The target was a bacterial phage protein, with the sequence: MLDPRECILYSGGAAGTETCFGATAEAYGLQEVNYSFEGHQVERMRGVRVLTSEELALKDVSLTYVSRLMNRQYTRAPLFRKVLQSICWQVSSGHEVFVVGEVMEDGTVKGGTGWGAEFAKICNKPLFVFDQVKNGWFRWEQDAWLPEAAPRITHRHFTATGTRFIEDSGKAAIEALFARSFSR

The starting binder was a nanobody (VHH), numbered sequentially along its chain: QVQLVESGGGLVQAGGSLRLSCTASGYTFGIVETAWYRQAPGKERELVAAISSSGITMYADSVKGRFTISRDNTKNTVSLQMDSLKPEDTAVYYCNAFSIEDDDLDYEEFWGQGTQVTVSS

Predicted structure:
């Protein structure tokens, strides 16, 4: 069983999934690193690390490649580009990746979260998605999403990201994940 | 198809205020980001401020603390409140939006026609 005081959650402090993960991590006594960028108004300030434009741009090669793998365009929208760059920083930092979102028919995750999930796949990191539509956890293994009944956090350094539009089922899934993973 | 119409431009003295509005029409439910750009004579178009559908904002350094971007989803309107205006803020201001469909496979970019802002010294 991991000691929560030795664990770090890497996220972005965004509304929805990331705030829910951050609030839950704080309640269990974990440390946080929340990547952000200049001009960004974040909801969650605990452990904020403001990335420079130069630091964000380090992810452009990876995001170009991941975009191609997903058959998606790497956006020209300035704010969305910075959000994607910061998500890649989040995923780069953790050894396990937990996501709340929706797995699409093509196997990618919906929205900007999908770039983070796809990047985790090519980094060969343990990757779990709670799909709010299917109402269940899935684990990425052997190039497929396999049903996962009750994932646990097993690495001291882990990443969490996900949809801004978290539902009660997603919130409950996050709370249950931490309860299974840590003694209270 | 999304159409963007800017309003609120005009002539104002330095230190004054203006409020620009960008109203979207057509199939607006897919808009994920709206931004204001400006282009001064002889200069390249530059980002001024942006706002996401979830309310995340960013600003150019030159306007931080003076300009405020906001969104009204019920009216499909994004506004730019411009306070403490300076002569160097003189430019044509353009509304820009990005729209996506549910599958996140294609992004469409839309531009307004622009509205002139002139700040006299």
């Amino acid at each position: 069983m991991l000691d929560p005081r030795e664990c770090i959650l890497y996220s972005g402090g965004a509304a929805g999934t990331e705030t829910c993960f951050g609030a839950t991590a704080e309640a269990y006594g974990l440390q946080e690193v929340n990547y952000s960028f200049e001009g960004h108004q974040v909801e969650r300030m605990r452990g904020v690390r403001v990335l420079t434009s130069e630091e964000l741009a380090l992810k452009d090669v990876s995001l170009t490649y991941v975009s191609r793998l997903m058959n998606r365009q790497y956006t020209r929208a300035p704010l969305f580009r910075k959000v994607l760059q910061s998500i890649c920083w989040q995923v780069s930092s953790g050894h396990e990746v937990f996501v709340v979102g929706e797995v699409m028919e093509d196997g990618t995750v919906k929205g900007g979260t999908g770039w983070g999930a796809e990047f985790a796949k090519i980094c060969n990191k343990p990757l779990f998605v709670f799909d709010q539509v299917k109402n269940g956890w899935f684990r990425w293994e052997q190039d497929a999403w396999l049903p996962e009944a009750a994932p646990r956090i097993t690495h001291r350094h882990f990443t969490a990201t996900g949809t801004r539009f978290i539902e009660d089922s997603g919130k409950a899934a996050i709370e249950a994940l931490f309860a299974r993973s840590f003694s209270r | 198809q999304v159409q963007l119409v800017e309003s609120g431009g005009g002539l104002v003295q330095a230190g004054g205020s203006l409020r620009l509005s960008c109203t979207a029409s057509g199939y607006t439910f897919g808009i994920v980001e709206t931004a204001w750009y400006r282009q001064a004579p002889g200069k390249e178009r530059e980002l001024v401020a942006a706002i996401s559908s979830s309310g995340i904002t960013m600003y150019a350094d030159s306007v931080k603390g003076r300009f405020t971007i906001s969104r009204d989803n019920t009216k499909n309107t994004v506004s730019l409140q411009m306070d403490s205006l300076k002569p160097e803020d003189t430019a044509v201001y353009y509304c820009n939006a990005f729209s996506i469909e549910d599958d996140d496979l294609d992004y469409e970019e839309f531009w307004g026609q622009g509205t002139q802002v002139t700040v006299s010294s």

All structures and binding effects described here were predicted by computer, not measured.

The first step, p.Tyr107Leu, replaced a CDR3 tyrosine that packed against target Phe80. With this mutation in place, the binder was predicted to outbind the starting design, and it became the parent sequence. Leucine kept Phe80 and added target Thr75, suggesting that a smaller, nonpolar side chain fitted this patch better.

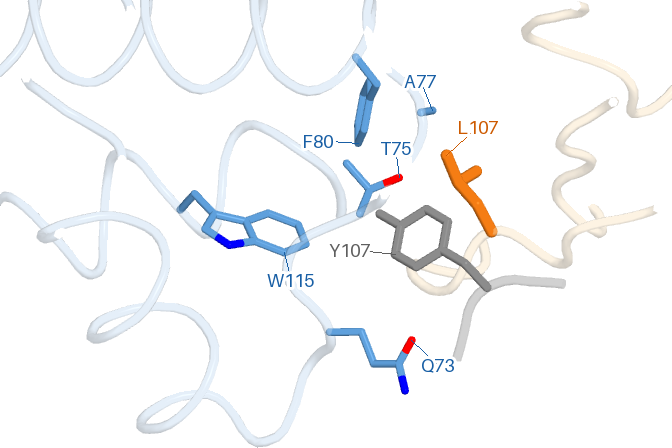
Binder p.Tyr107Leu near target Thr75 and Phe80, with the old side chain gray, the new one orange and target residues blue. These views use one predicted model apiece and draw its polar contacts as dashes; only those that persist from model to model count as bonds in the text.

Next came p.Glu33Ile in CDR1. The glutamate lay against target Ala77, Pro78 and Leu79 and hydrogen-bonded to the backbone of Leu79 and Phe80. Predicted binding moved sharply downward, and the parent sequence stayed. No reliable pose emerged, probably because isoleucine's side chain could not accept those hydrogen bonds.

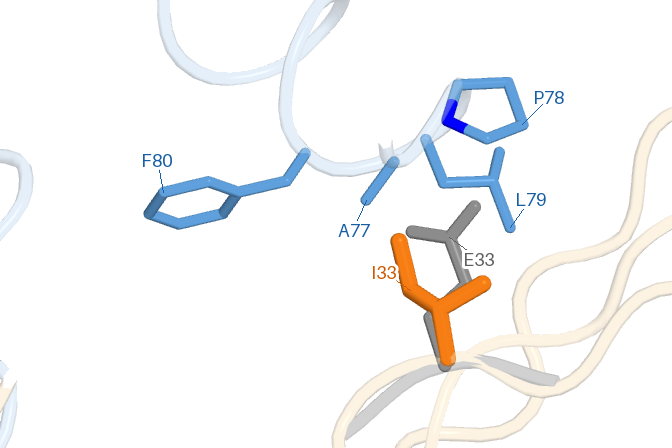
Binder p.Glu33Ile, laid onto the earlier pose, beside target Ala77, Pro78, Leu79 and Phe80.

In CDR2, p.Thr57Asp changed a residue that only grazed target Glu38, Gly39 and Leu79. Taken on its own, it appeared to disfavor modelled binding and was dropped. Aspartate brushed the same residues plus His40, so its negative charge may have sat poorly near target Glu38.

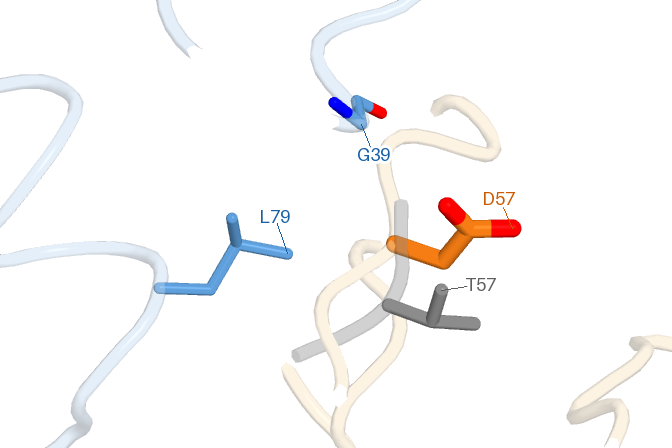
Binder p.Thr57Asp with target Gly39 and Leu79.

With p.Leu107Val introduced at the CDR3 leucine resting on target Thr75 and Phe80, the computed affinity fell steeply. Leucine was kept. The variant had no dependable pose; valine, one carbon shorter, perhaps could not reach the patch.

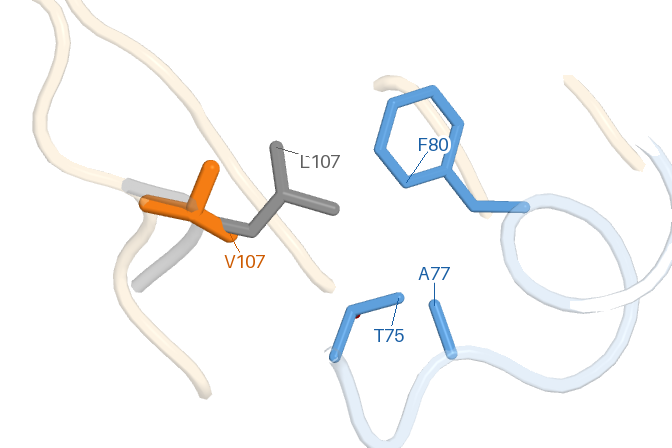
Binder p.Leu107Val, laid onto the earlier pose, near target Thr75, Ala77 and Phe80.

Nearby in CDR3, p.Leu105Ile altered a leucine that leaned on target Arg72. It made for a better predicted binder and joined the parent sequence. Isoleucine held Arg72 and also met target Met104. The two side chains are isomers, so the gain probably came from shape, with the branch shifted closer to the backbone.

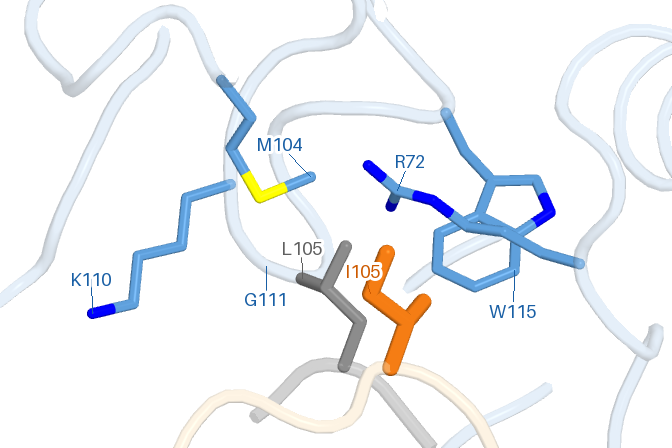
Binder p.Leu105Ile with target Arg72, Met104 and their neighbors.

In this parent sequence, binder Thr57 shared a backbone-to-backbone hydrogen bond with target Gly39. Following p.Thr57Glu, the binder was expected to bind much less tightly, so threonine remained. Glutamate merely skimmed target Gly39 and His40, and the bond was gone. Both acidic replacements had now fared poorly, consistent with negative charge being unwelcome here, or with threonine helping to shape the backbone.

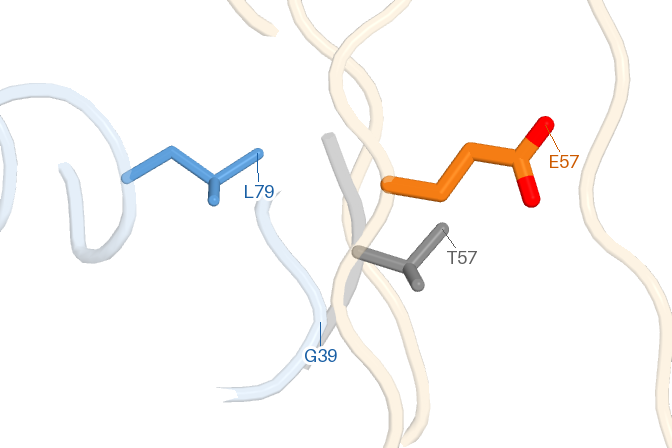
Binder p.Thr57Glu beside target Gly39 and Leu79.

The mutation p.Phe98Val removed a CDR3 ring that packed against target Arg76 and Ala77. In the model, this binder underperformed the parent sequence by a wide margin and was set aside. Its placement was uncertain, but valine likely left much of the ring's space empty.

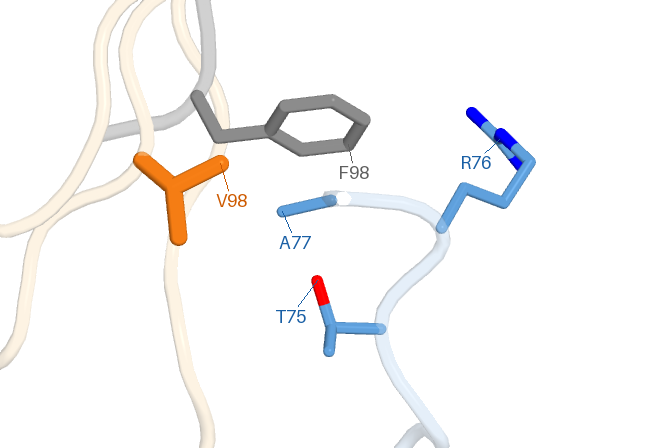
Binder p.Phe98Val near target Thr75, Arg76 and Ala77.

Also in CDR3, p.Asp103Thr replaced an aspartate in only marginal contact with target Lys110. Predicted binding showed no clear shift, and the mutation was not carried forward. Threonine made no persistent target contact, suggesting that the opposite charges had contributed little.

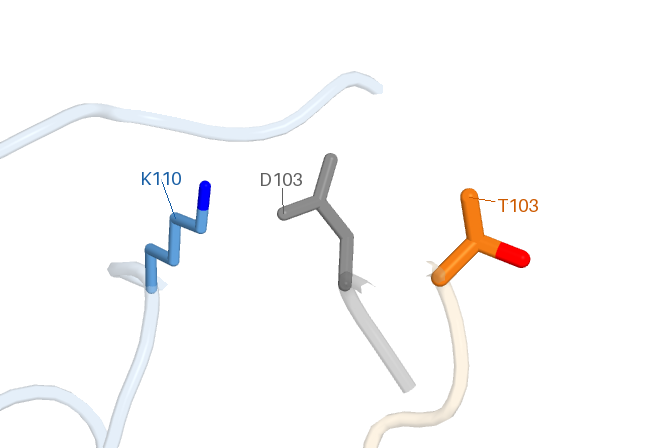
Binder p.Asp103Thr and target Lys110.

Another step, p.Phe98Leu, returned to the ring against target Arg76 and Ala77. On its own, it appeared strongly unfavorable to computed binding, and phenylalanine stayed. Again no trustworthy pose was found. A bulky hydrophobic side chain seemed insufficient, perhaps because a flat aromatic face lies better along arginine.

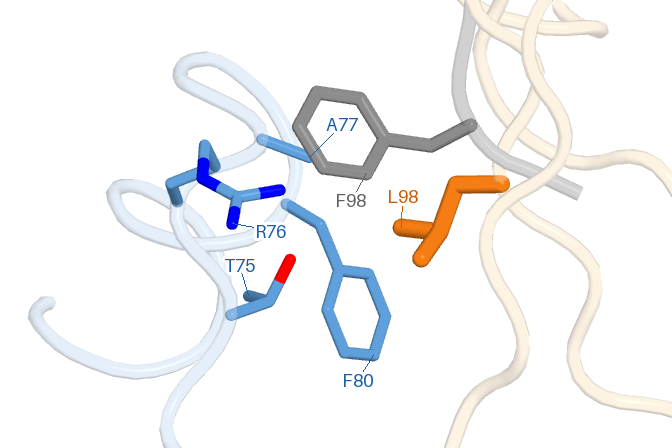
Binder p.Phe98Leu among target Thr75, Arg76, Ala77 and Phe80.

The reversion p.Leu107Tyr put the original residue back where leucine contacted target Thr75 and Phe80. Predicted affinity fell markedly, and the parent sequence stood. Tyrosine touched both residues and target Gln73, but binder Thr57 lost its hydrogen bond to target Gly39. The larger ring may have nudged the whole binder, so that an extra local contact cost a distant one.

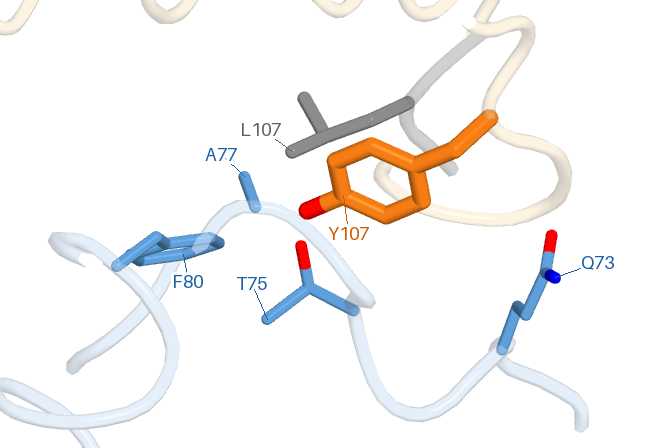
Binder p.Leu107Tyr with target Gln73, Thr75, Ala77 and Phe80.

The mutation p.Phe98Ser placed a small polar residue where the ring met target Arg76 and Ala77. It made for a far worse predicted binder and was discarded. Serine scarcely reached Ala77, and both the Thr57 bond to target Gly39 and a salt bridge from framework Lys64 to target Glu38 disappeared. All three substitutions suggested that the ring helped seat the binder.

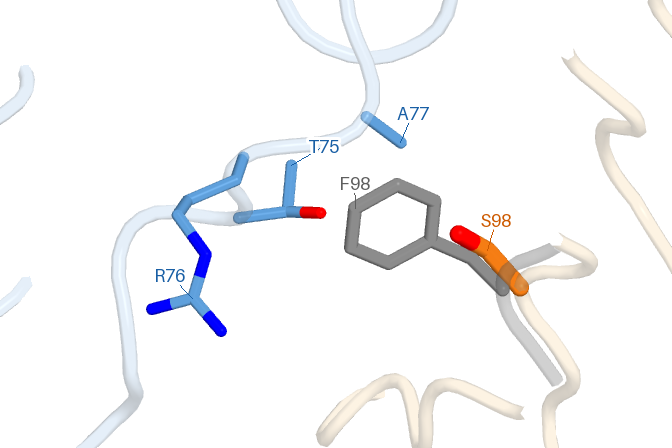
Binder p.Phe98Ser near target Thr75, Arg76 and Ala77.

In CDR2, Ser52 lightly touched target Leu79. Following p.Ser52Asp, the binder was expected to hold the target far less tightly, and serine was retained. Aspartate pressed on Leu79, while binder Ile56 lost that same residue and binder Leu107 lost target Thr75. A larger, charged group against a hydrophobic side chain probably disturbed the fit.

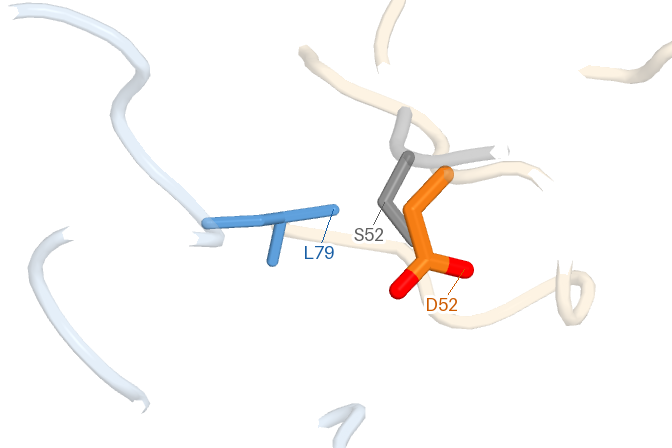
Binder p.Ser52Asp beside target Leu79.

The mutation p.Glu33Ile was then repeated in the current parent sequence, where glutamate still contacted target Ala77 to Leu79 and bonded to the backbone of Leu79 and Phe80. The binder again fell far short in predicted binding and was rejected. It once more lacked a credible pose, supporting a role for those hydrogen bonds as an anchor.

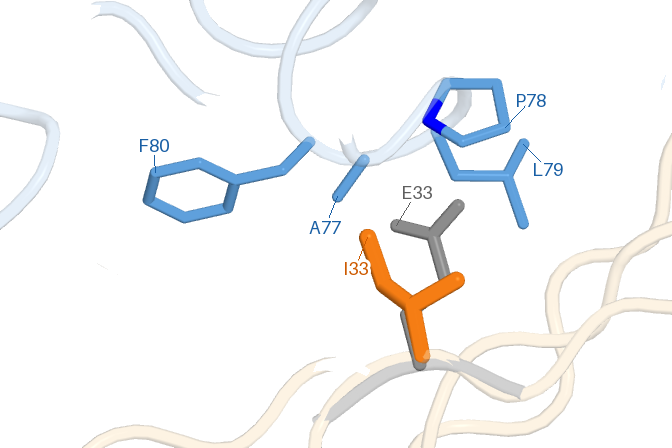
Binder p.Glu33Ile, laid onto the earlier pose, with target Ala77 through Phe80.

Next, p.Ser52Ala removed the hydroxyl from the serine at the edge of target Leu79. Computed binding went downward, leaving the parent sequence unchanged. Alanine grazed Leu79 just as serine had, but binder Thr57 lost its bond to target Gly39. The local contacts did not explain this; serine may have steadied CDR2.

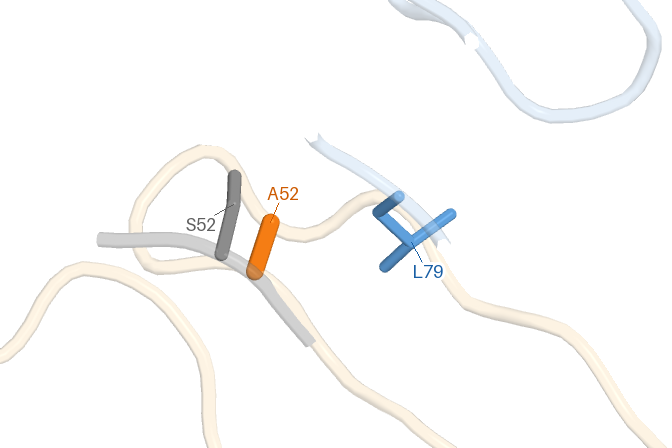
Binder p.Ser52Ala and target Leu79.

The mutation p.Leu107Val was also retested, again shortening the residue on target Thr75 and Phe80. Taken alone, it appeared to disfavor predicted binding heavily and was not kept. This time valine only brushed target Gln73 and Arg76, having lost both of leucine's partners. Leucine seemed to offer valine's missing reach without tyrosine's bulk.

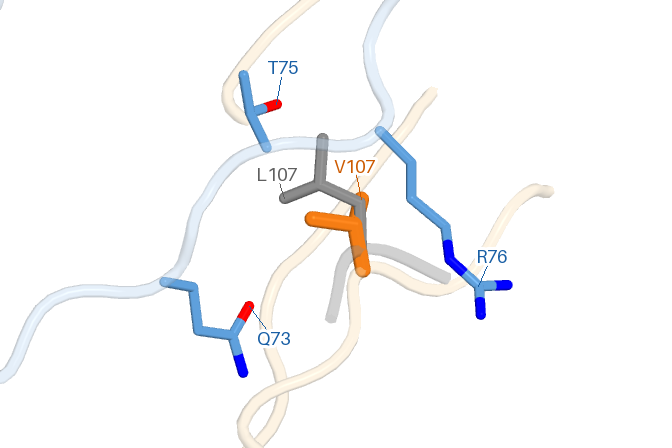
Binder p.Leu107Val near target Gln73, Thr75 and Arg76, with the old binder laid onto the new pose.

In CDR2, p.Ile56Asp replaced an isoleucine packed against target Phe37, His40 and Leu79. With it introduced, the predicted affinity rose substantially, and the variant became the parent sequence. Aspartate gave up Phe37, kept His40 and Leu79, and hydrogen-bonded to the backbone of target Gln41. That bond probably outweighed the lost packing. Unlike the acids at positions 52 and 57, this one had found a hydrogen-bonding partner.

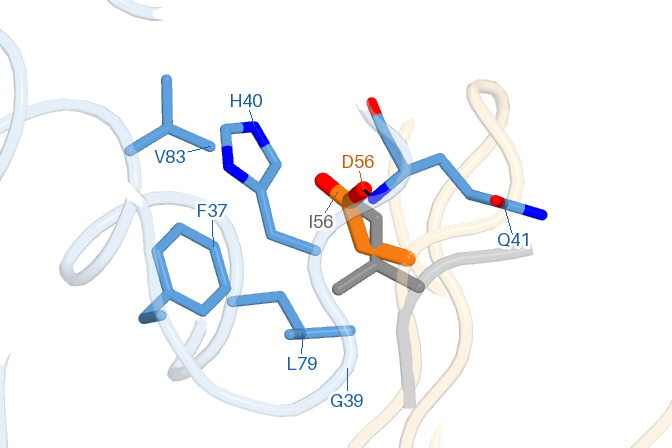
Binder p.Ile56Asp with target Phe37, His40, Gln41 and Leu79.

The best design overall carried p.Ile56Asp + p.Leu105Ile + p.Tyr107Leu. It had a confidently modelled interface and was predicted to bind far better than the starting nanobody.

Its sequence was: QVQLVESGGGLVQAGGSLRLSCTASGYTFGIVETAWYRQAPGKERELVAAISSSGDTMYADSVKGRFTISRDNTKNTVSLQMDSLKPEDTAVYYCNAFSIEDDDIDLEEFWGQGTQVTVSS

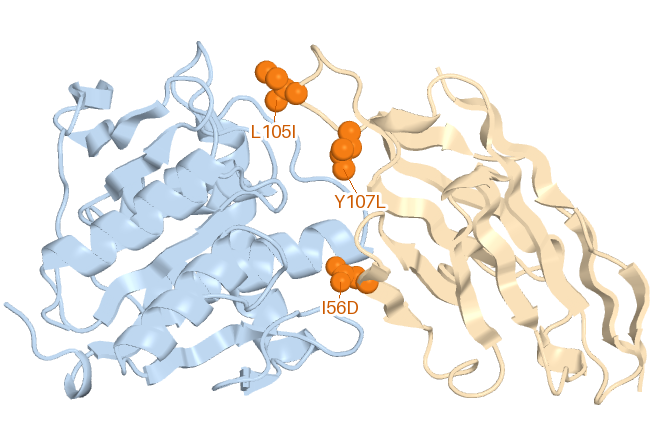
The whole final complex, with the target pale blue, the binder pale orange and the side chains that differ from the start as orange spheres.

The predictions favored a binder that packed around the target's Pro78, Leu79 and Phe80 while hydrogen-bonding to exposed backbone. Binder Glu33 accepted bonds from target Leu79 and Phe80, Asp56 bonded to Gln41, and Thr57 paired its backbone with Gly39. Binder Leu47, Ala50 and Met58 supplied nonpolar packing around target Pro78 and Leu79, while Asp106 bonded to the backbone of target Gln73, and binder Lys64 and Glu109 formed salt bridges with target Glu38 and Arg76, respectively. None of those six positions was varied.

In CDR3, the models preferred an aromatic ring at 98 against target Arg76 and Ala77, isoleucine at 105 against Arg72, and leucine at 107 against Thr75 and Phe80; position 103 tolerated threonine. They disfavored a hydrophobic replacement for Glu33, smaller side chains at 98, valine or tyrosine at 107, acids at 57, and either alanine or aspartate in place of Ser52. Adding negative charge was favored only where it gained a hydrogen bond to the target.